A glutamate sits in a loop just past a short, leucine-rich strand, offering a negative charge beside an otherwise oily patch. It belongs to our target, a bacterial dipeptidyl-peptidase SH3 domain-containing protein from Sphingomonas, and the binder facing it is a nanobody. All structures and outcomes here are model predictions, so experiments might tell a different story.

Target sequence: MIPTGGRPSGSSPTPIAEAPAGGFPLAGPSTHPDPRTHAYRQDLADIALAGTVIASHYAEPLQCHVARAAALKAGPSAESETLAELEPGASIRILDRSRGWVWGYAGGLVGYVSAAAVGA

Starting nanobody: QVQLQESGGGLEQAGDSLRLSCAASGLTSSLKAAGWFRQAPGKEREFVAYIGLRDGSTYYTNSVKGRFTISRDNAKNTVYLQMNSLKPEDTAVYYCARSLYKIKPDIIPGYEYWGQGTQVTVSS

The predicted pose of the binder on its target:
Amino acid sequence: MIPTGGRPSGSSPTPIAEAPAGGFPLAGPSTHPDPRTHAYRQDLADIALAGTVIASHYAEPLQCHVARAAALKAGPSAESETLAELEPGASIRILDRSRGWVWGYAGGLVGYVSAAAVGA
Amino acid sequence: QVQLQESGGGLEQAGDSLRLSCAASGLTSSLKAAGWFRQAPGKEREFVAYIGLRDGSTYYTNSVKGRFTISRDNAKNTVYLQMNSLKPEDTAVYYCARSLYKIKPDIIPGYEYWGQGTQVTVSS
Repeated sequence: MIPTGGRPSGSSPTPIAEAPAGGFPLAGPSTHPDPRTHAYRQDLADIALAGTVIASHYAEPLQCHVARAAALKAGPSAESETLAELEPGASIRILDRSRGWVWGYAGGLVGYVSAAAVGA
Repeated sequence: QVQLQESGGGLEQAGDSLRLSCAASGLTSSLKAAGWFRQAPGKEREFVAYIGLRDGSTYYTNSVKGRFTISRDNAKNTVYLQMNSLKPEDTAVYYCARSLYKIKPDIIPGYEYWGQGTQVTVSS
């Protein structure tokens, strides 16, 4: 079900801004991609998902590698769950670097890696 | 570039033993972990066992601890699941999986490569 209230429906080149109310409360689309494997969050998503998810901005993932052993974390915190251990030279694809963390893909998983371990 | 082939499934009686094999071919030198998963009819795929391919570390789901053993033969690029004291509840299609990373053992999307599965049926 689409929200009422005059929001445009239909495709646009810019994603419709995420409604402040979280805007689509019905049985959520069963087609929402799994965020553990598809890089999207409210502010930023993989450009490949631009027809699938709504985010404020989209980016093309940048190919990188880790320079030293690091953990892939579920959140931007050393205390968050560790999803994988990355050896030096492991390939990653990043969408964002801020506040000491990079965010993107390692293999098939989405997560955070300490920025100090990437190309530093 | 990695292909996995399970073998060794079959029909067994409760209390019997069975050994599953999972041979990997292709560009296998980058693999860091292997897992076995199973899926019973009408149920979701569930974690069974994990082995780190470099350090030999193992983890098991609680329902198989003490009965199942995962092992590896790196020279043959093969991982095994020895299943002892089989129960009817072990009936499922068993899938082997491999990852390029030392992942948390039960994270299904962390496994990049999967076999097509082998049926294990345990009658009471």

Numbering runs sequentially along each chain and follows no antibody scheme. That glutamate is the target's E87, which forms a salt bridge with the binder's R54 in CDR2 and touches K32 in CDR1. CDR3 supplies the other contacts. Its K102 and K104 make backbone hydrogen bonds to target strand residues E85 and L83, while Y101, I107 and P109 pack against the surface nearby.

Each round changes the binder and compares it with the reference, the best design so far.

## Round 1: I103A

With I103A, the modelled interface deteriorates sharply. Both side chains only graze the target's L83 and A84, yet the salt bridge from binder R54 to target E87 disappears. Local contacts do not explain this; alanine may leave CDR3 less firmly shaped.

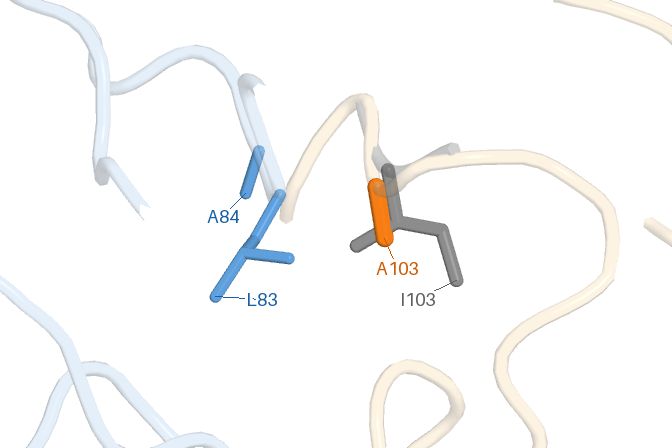
I103A beside target L83 and A84, with the old side chain gray, the new one orange and target residues blue. In every panel, a dashed line is a polar contact in that particular model; only those that persist from model to model count as bonds in the text.

## Round 2: G110V

G110V comes out far behind in the prediction. This CDR3 glycine lies lightly against the target's L109, and with valine the binder has no reliable placement. There may be no room for a side chain, or the loop may need glycine's backbone freedom.

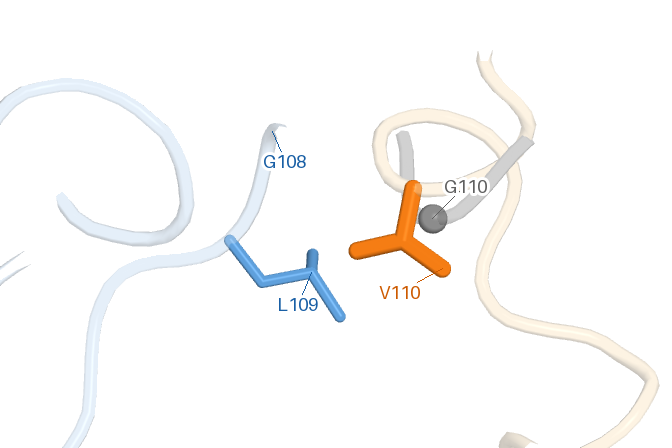
G110V laid onto the reference pose, near target G108 and L109.

## Round 3: Y101L+K102S+G110S

Y101L+K102S+G110S is predicted to weaken binding greatly. In the reference, binder Y101 rests on target L86, A106 and G107 and hydrogen-bonds to the backbone of S91 and G107, while binder K102 lies along target E85. The variant's position is uncertain, and the blame cannot be divided among its changes.

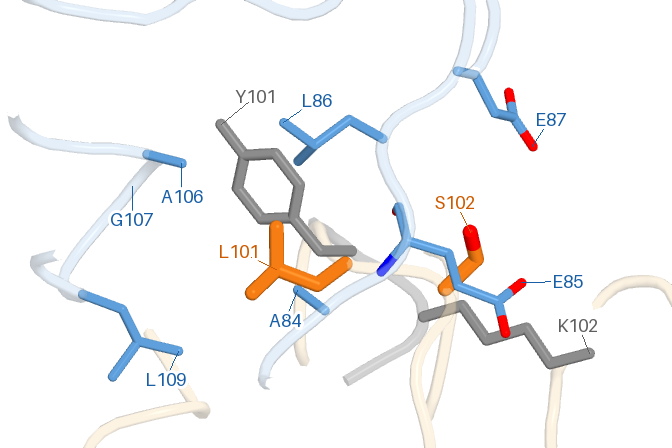
Y101L and K102S laid onto the reference pose, near target E85, L86, A106 and G107.

## Round 4: K102Y+G110L+E112Y

K102Y+G110L+E112Y is far inferior by the score, and no dependable pose emerges. All three CDR3 positions gain bulk, including E112, which only brushed the target's G107 and G108. Losing the binder's G110 could be enough, though this combination does not isolate it.

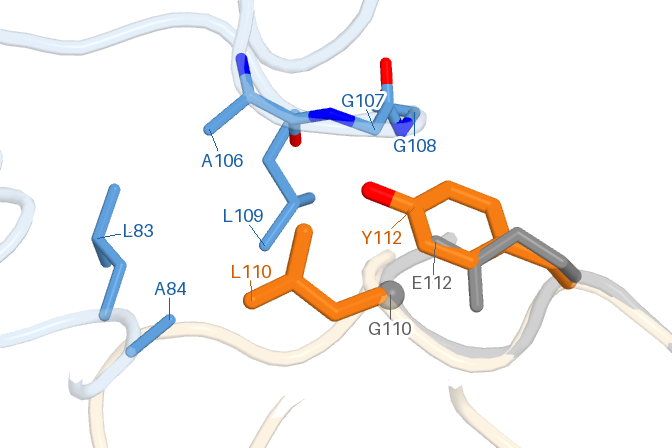
E112Y and G110L laid onto the reference pose, near target G107, G108 and L109.

## Round 5: P109G

P109G is predicted to be very harmful. The CDR3 proline sits against the target's loop residues R36 and T37, whereas glycine just skims T37, G108 and L109. Binder I103 gains packing on target L109, but this apparently cannot make up for the ring's surface and stiffness.

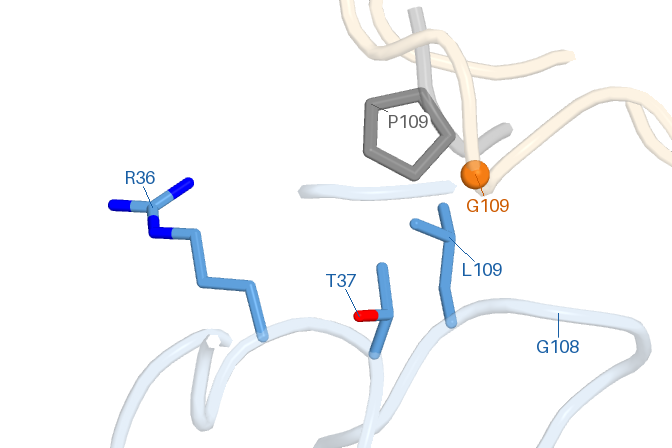
P109G among target R36, T37, G108 and L109.

## Round 6: Y101V+K104Q+P109T

Y101V+K104Q+P109T falls well behind in the prediction. It shrinks the binder's aromatic residue, removes the charge that pairs its K104 with target E81, and replaces the proline facing target R36 and T37. With no trustworthy pose, their separate effects remain unknown.

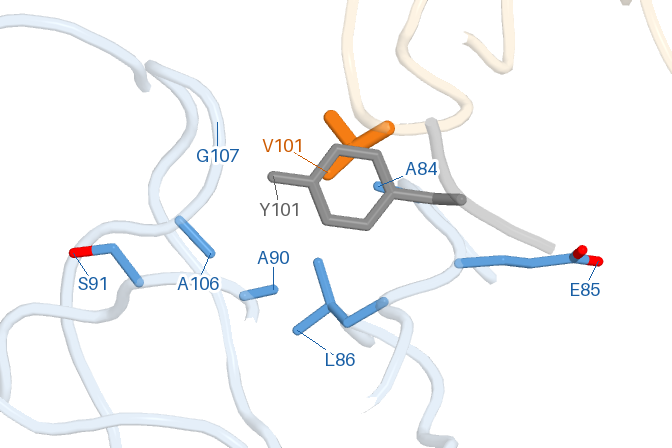
Y101V near target L86, S91, A106 and G107.

## Round 7: R54Y

R54Y is predicted to weaken binding. The CDR2 arginine forms a salt bridge with target E87, which the neutral tyrosine hardly reaches. The lost charge pair may matter in this design, or the rigid ring may fit poorly.

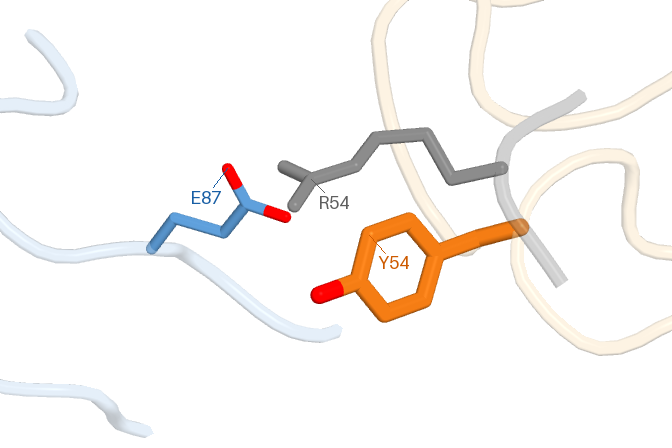
R54Y next to target E87.

## Round 8: I107P

The modelled interface deteriorates badly with I107P, leaving the binder's placement unresolved. This CDR3 isoleucine nestles against target L83 and L109, a natural match of hydrophobic side chains. Proline has less reach and restricts the backbone, and either could explain the result.

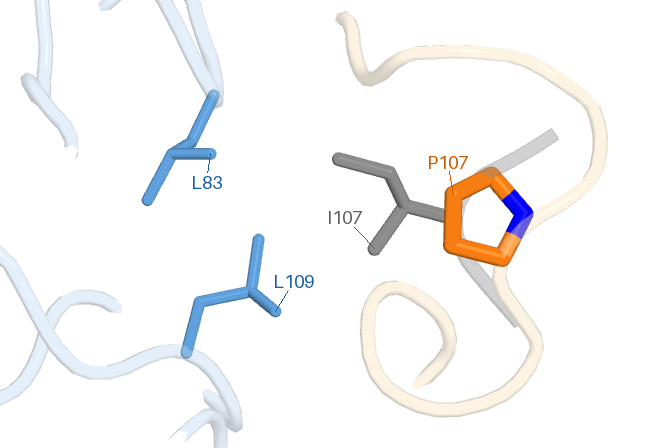
I107P beside target L83 and L109.

## Round 9: Y101I

Y101I comes out ahead in the prediction and becomes the reference. Isoleucine gives up tyrosine's hydrogen bonds but keeps the packing on target L86, A106 and G107 and adds A84.

Elsewhere, binder I103 settles on target L109, and binder E112 packs on target G108 and hydrogen-bonds to its backbone. Binder K104 loses its packing on target E81 while keeping the salt bridge, and binder P109 eases off target T37. The compact, nonpolar side chain seems to let CDR3 seat itself better.

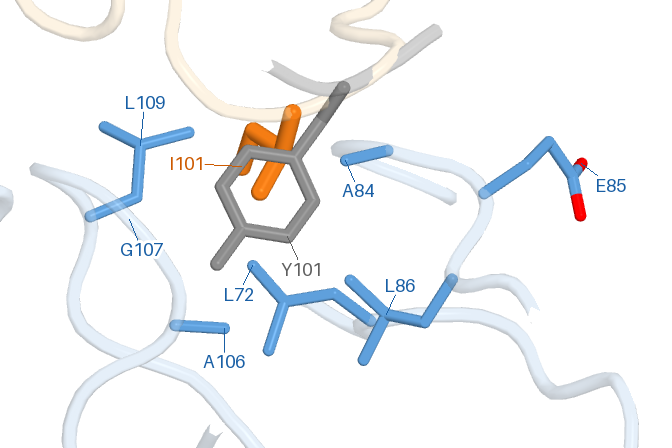
Y101I among target A84, L86, A106 and G107.

## Round 10: I103E

I103E is predicted to weaken binding severely. The binder's I103 now rests on target L109, and with glutamate there is no convincing pose. A negative charge is probably unwelcome against a leucine, especially on a strand flanked by the target's own glutamates.

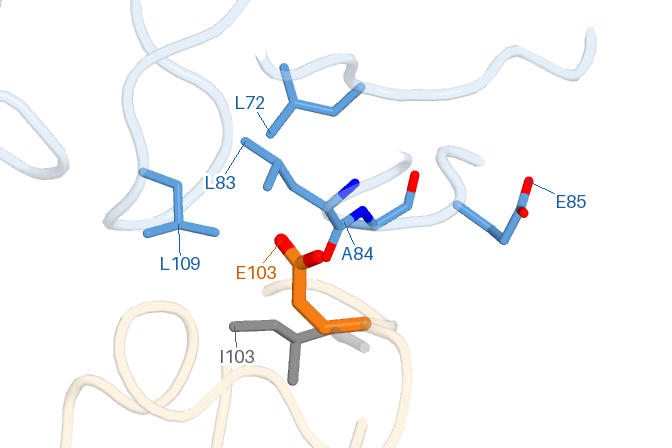
I103E laid onto the reference pose, near target L83, A84, E85 and L109.

## Round 11: I101Y+K104Q+E112F

By the score, I101Y+K104Q+E112F is much inferior, and its position on the target is unclear. It restores the binder's tyrosine, removes the charge facing target E81 and puts a large ring where binder E112 met the target's G108 backbone. Reversing round 9 probably costs something, but the other changes may contribute too.

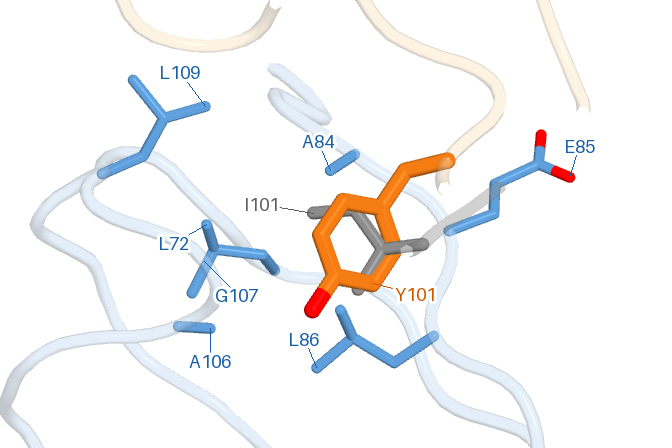
I101Y near target A84, L86, A106 and G107.

## Round 12: I103P

The modelled interface improves with I103P, which is carried forward. Proline loses isoleucine's packing on target L109 and makes only glancing contact with L83 and A84. However, binder K102 gains packing on target E87, and binder P109 returns to target T37.

Position 103 lies between the two residues that hydrogen-bond to the target strand. Both isoleucine and proline restrict the backbone more than alanine or glutamate, so shape may matter more here than direct contact.

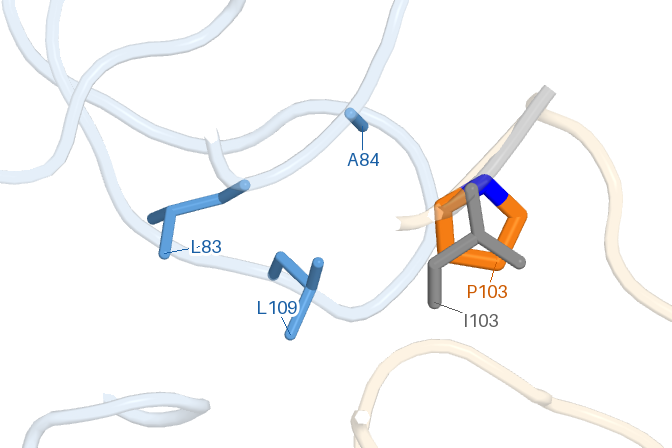
I103P beside target L83, A84 and L109.

## Round 13: G52R+S99A+K102L

G52R+S99A+K102L is predicted to be helpful and becomes the reference. In CDR2, R52 brings a positive charge to the fringe of target E85, where glycine had no steady contact. Binder position 99 has no consistent contact before or after.

The binder's L102 keeps lysine's backbone hydrogen bond to target E85 and its packing on E85 and E87, so these contacts need no positive charge. The gain cannot be assigned to any one change.

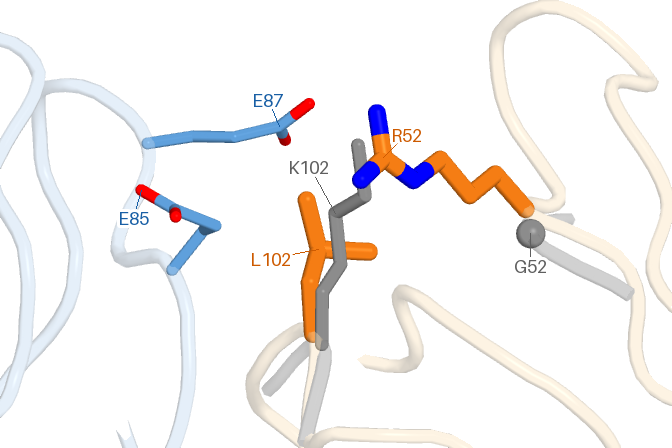
K102L and G52R near target E85 and E87.

## Round 14: R54G

R54G is predicted to be harmless but brings no gain, so the reference stays. Glycine loses the salt bridge and has no steady target contact. In the current reference, binder K32 also forms a salt bridge with target E87, which may make the arginine dispensable.

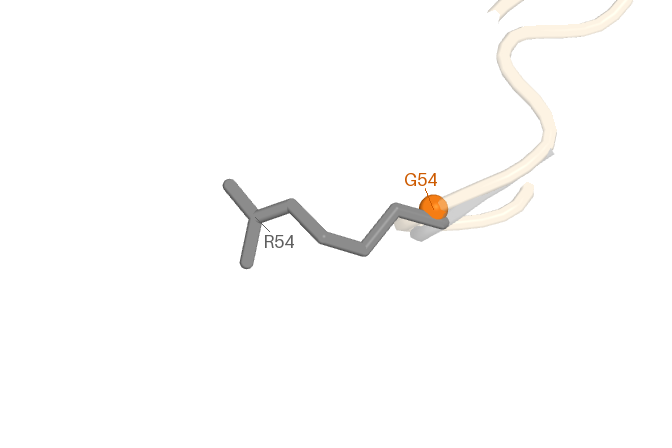
R54G with the old binder laid onto the new pose and no target residue close enough to be drawn.

## Round 15: I101K

I101K lands far behind in the prediction, without a reliable pose. The binder's isoleucine covers target A84, L86, A106 and G107, a nonpolar patch that probably offers little to offset burying a lysine's charge.

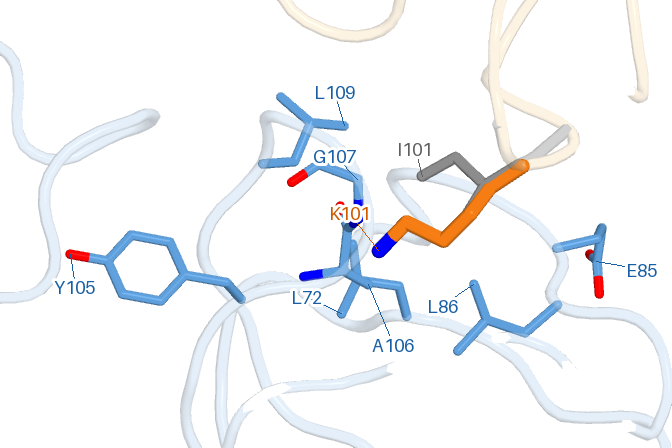
I101K laid onto the reference pose, near target L86, A106 and G107.

## Round 16: G110Q

G110Q is predicted to be highly harmful. Glutamine replaces the glycine that skims target L109, and the binder no longer docks convincingly. Since this polar side chain fares like hydrophobic valine, space or backbone geometry is the likelier constraint.

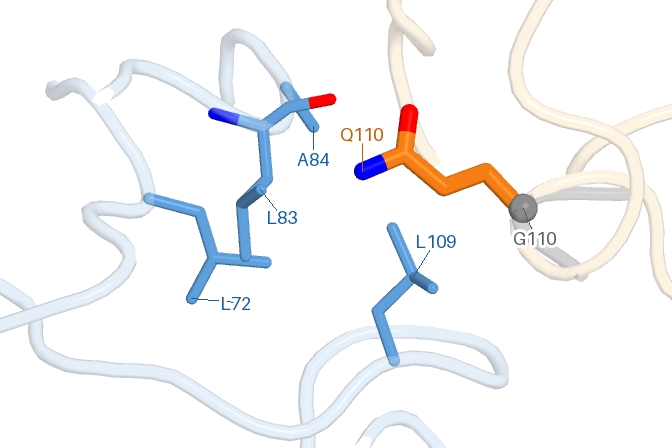
G110Q laid onto the reference pose, near target L83, A84 and L109.

## Round 17: R54M

R54M leaves the modelled interface about as good as before, and the reference is kept. Methionine is long and flexible like arginine, but it is uncharged and makes no lasting contact with the target. Again, the salt bridge to target E87 seems expendable.

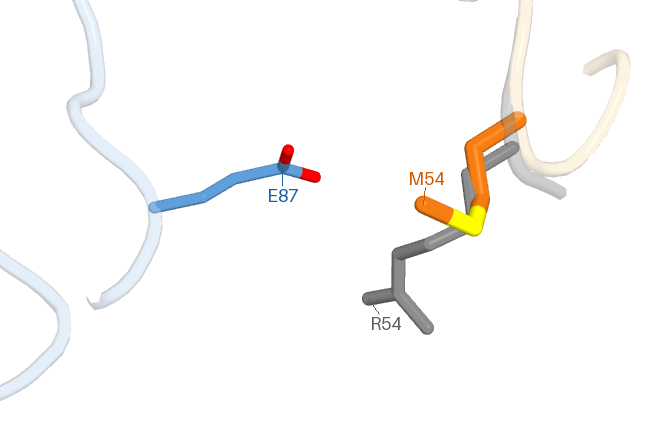
R54M near target E87.

## Round 18: R54L

R54L comes out roughly level in the prediction and is not adopted. Leucine trades the salt bridge for a faint touch on target E87. Tyrosine's setback in round 7 may therefore reflect its ring or the earlier design around it.

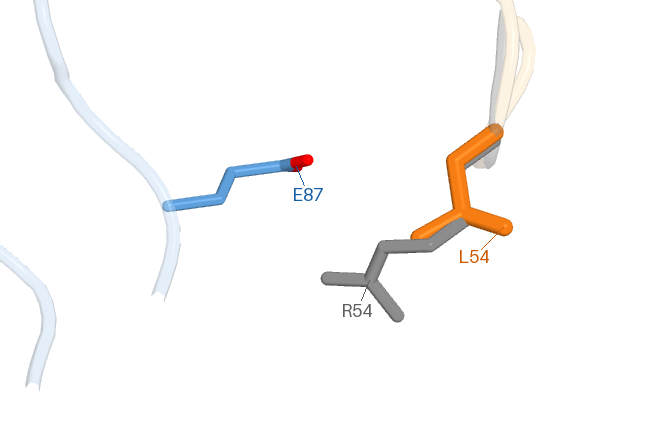
R54L next to target E87.

## What the predictions favor

The best design overall comes from round 13 and carries G52R+S99A+Y101I+K102L+I103P. It is far superior to the start by the score, and its interface is predicted with confidence.

Final nanobody: QVQLQESGGGLEQAGDSLRLSCAASGLTSSLKAAGWFRQAPGKEREFVAYIRLRDGSTYYTNSVKGRFTISRDNAKNTVYLQMNSLKPEDTAVYYCARALILPKPDIIPGYEYWGQGTQVTVSS

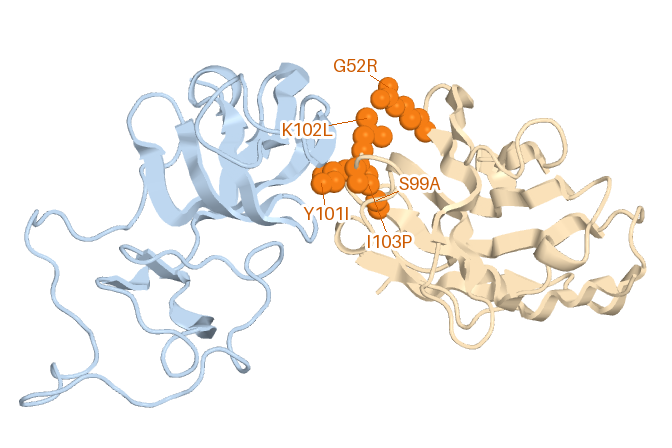
The final complex, with the target pale blue, the binder pale orange and side chains that differ from the start shown as orange spheres.

The predictions favor a CDR3 that pairs with the target's strand and covers the nonpolar surface beside it. Binder positions 102 and 104 hydrogen-bond to the backbone of target E85 and L83, with proline the preferred residue between them. Isoleucine suits binder position 101, over target A84, L86, A106 and G107, and position 107, against target L83 and L109. The binder also does best with its P109 against target R36 and T37 and with glycine at 110.

Polar contacts line the edge. Binder K104 pairs with target E81, binder K32 with target E87, and binder E112 with the backbone of target G108, though none is tested by a single change. Binder R54 also pairs with target E87 but appears optional in the final design.

In the binder, the predictions argue against lysine at 101, alanine or glutamate at 103, proline at 107, glycine at 109, and every side chain tried at 110.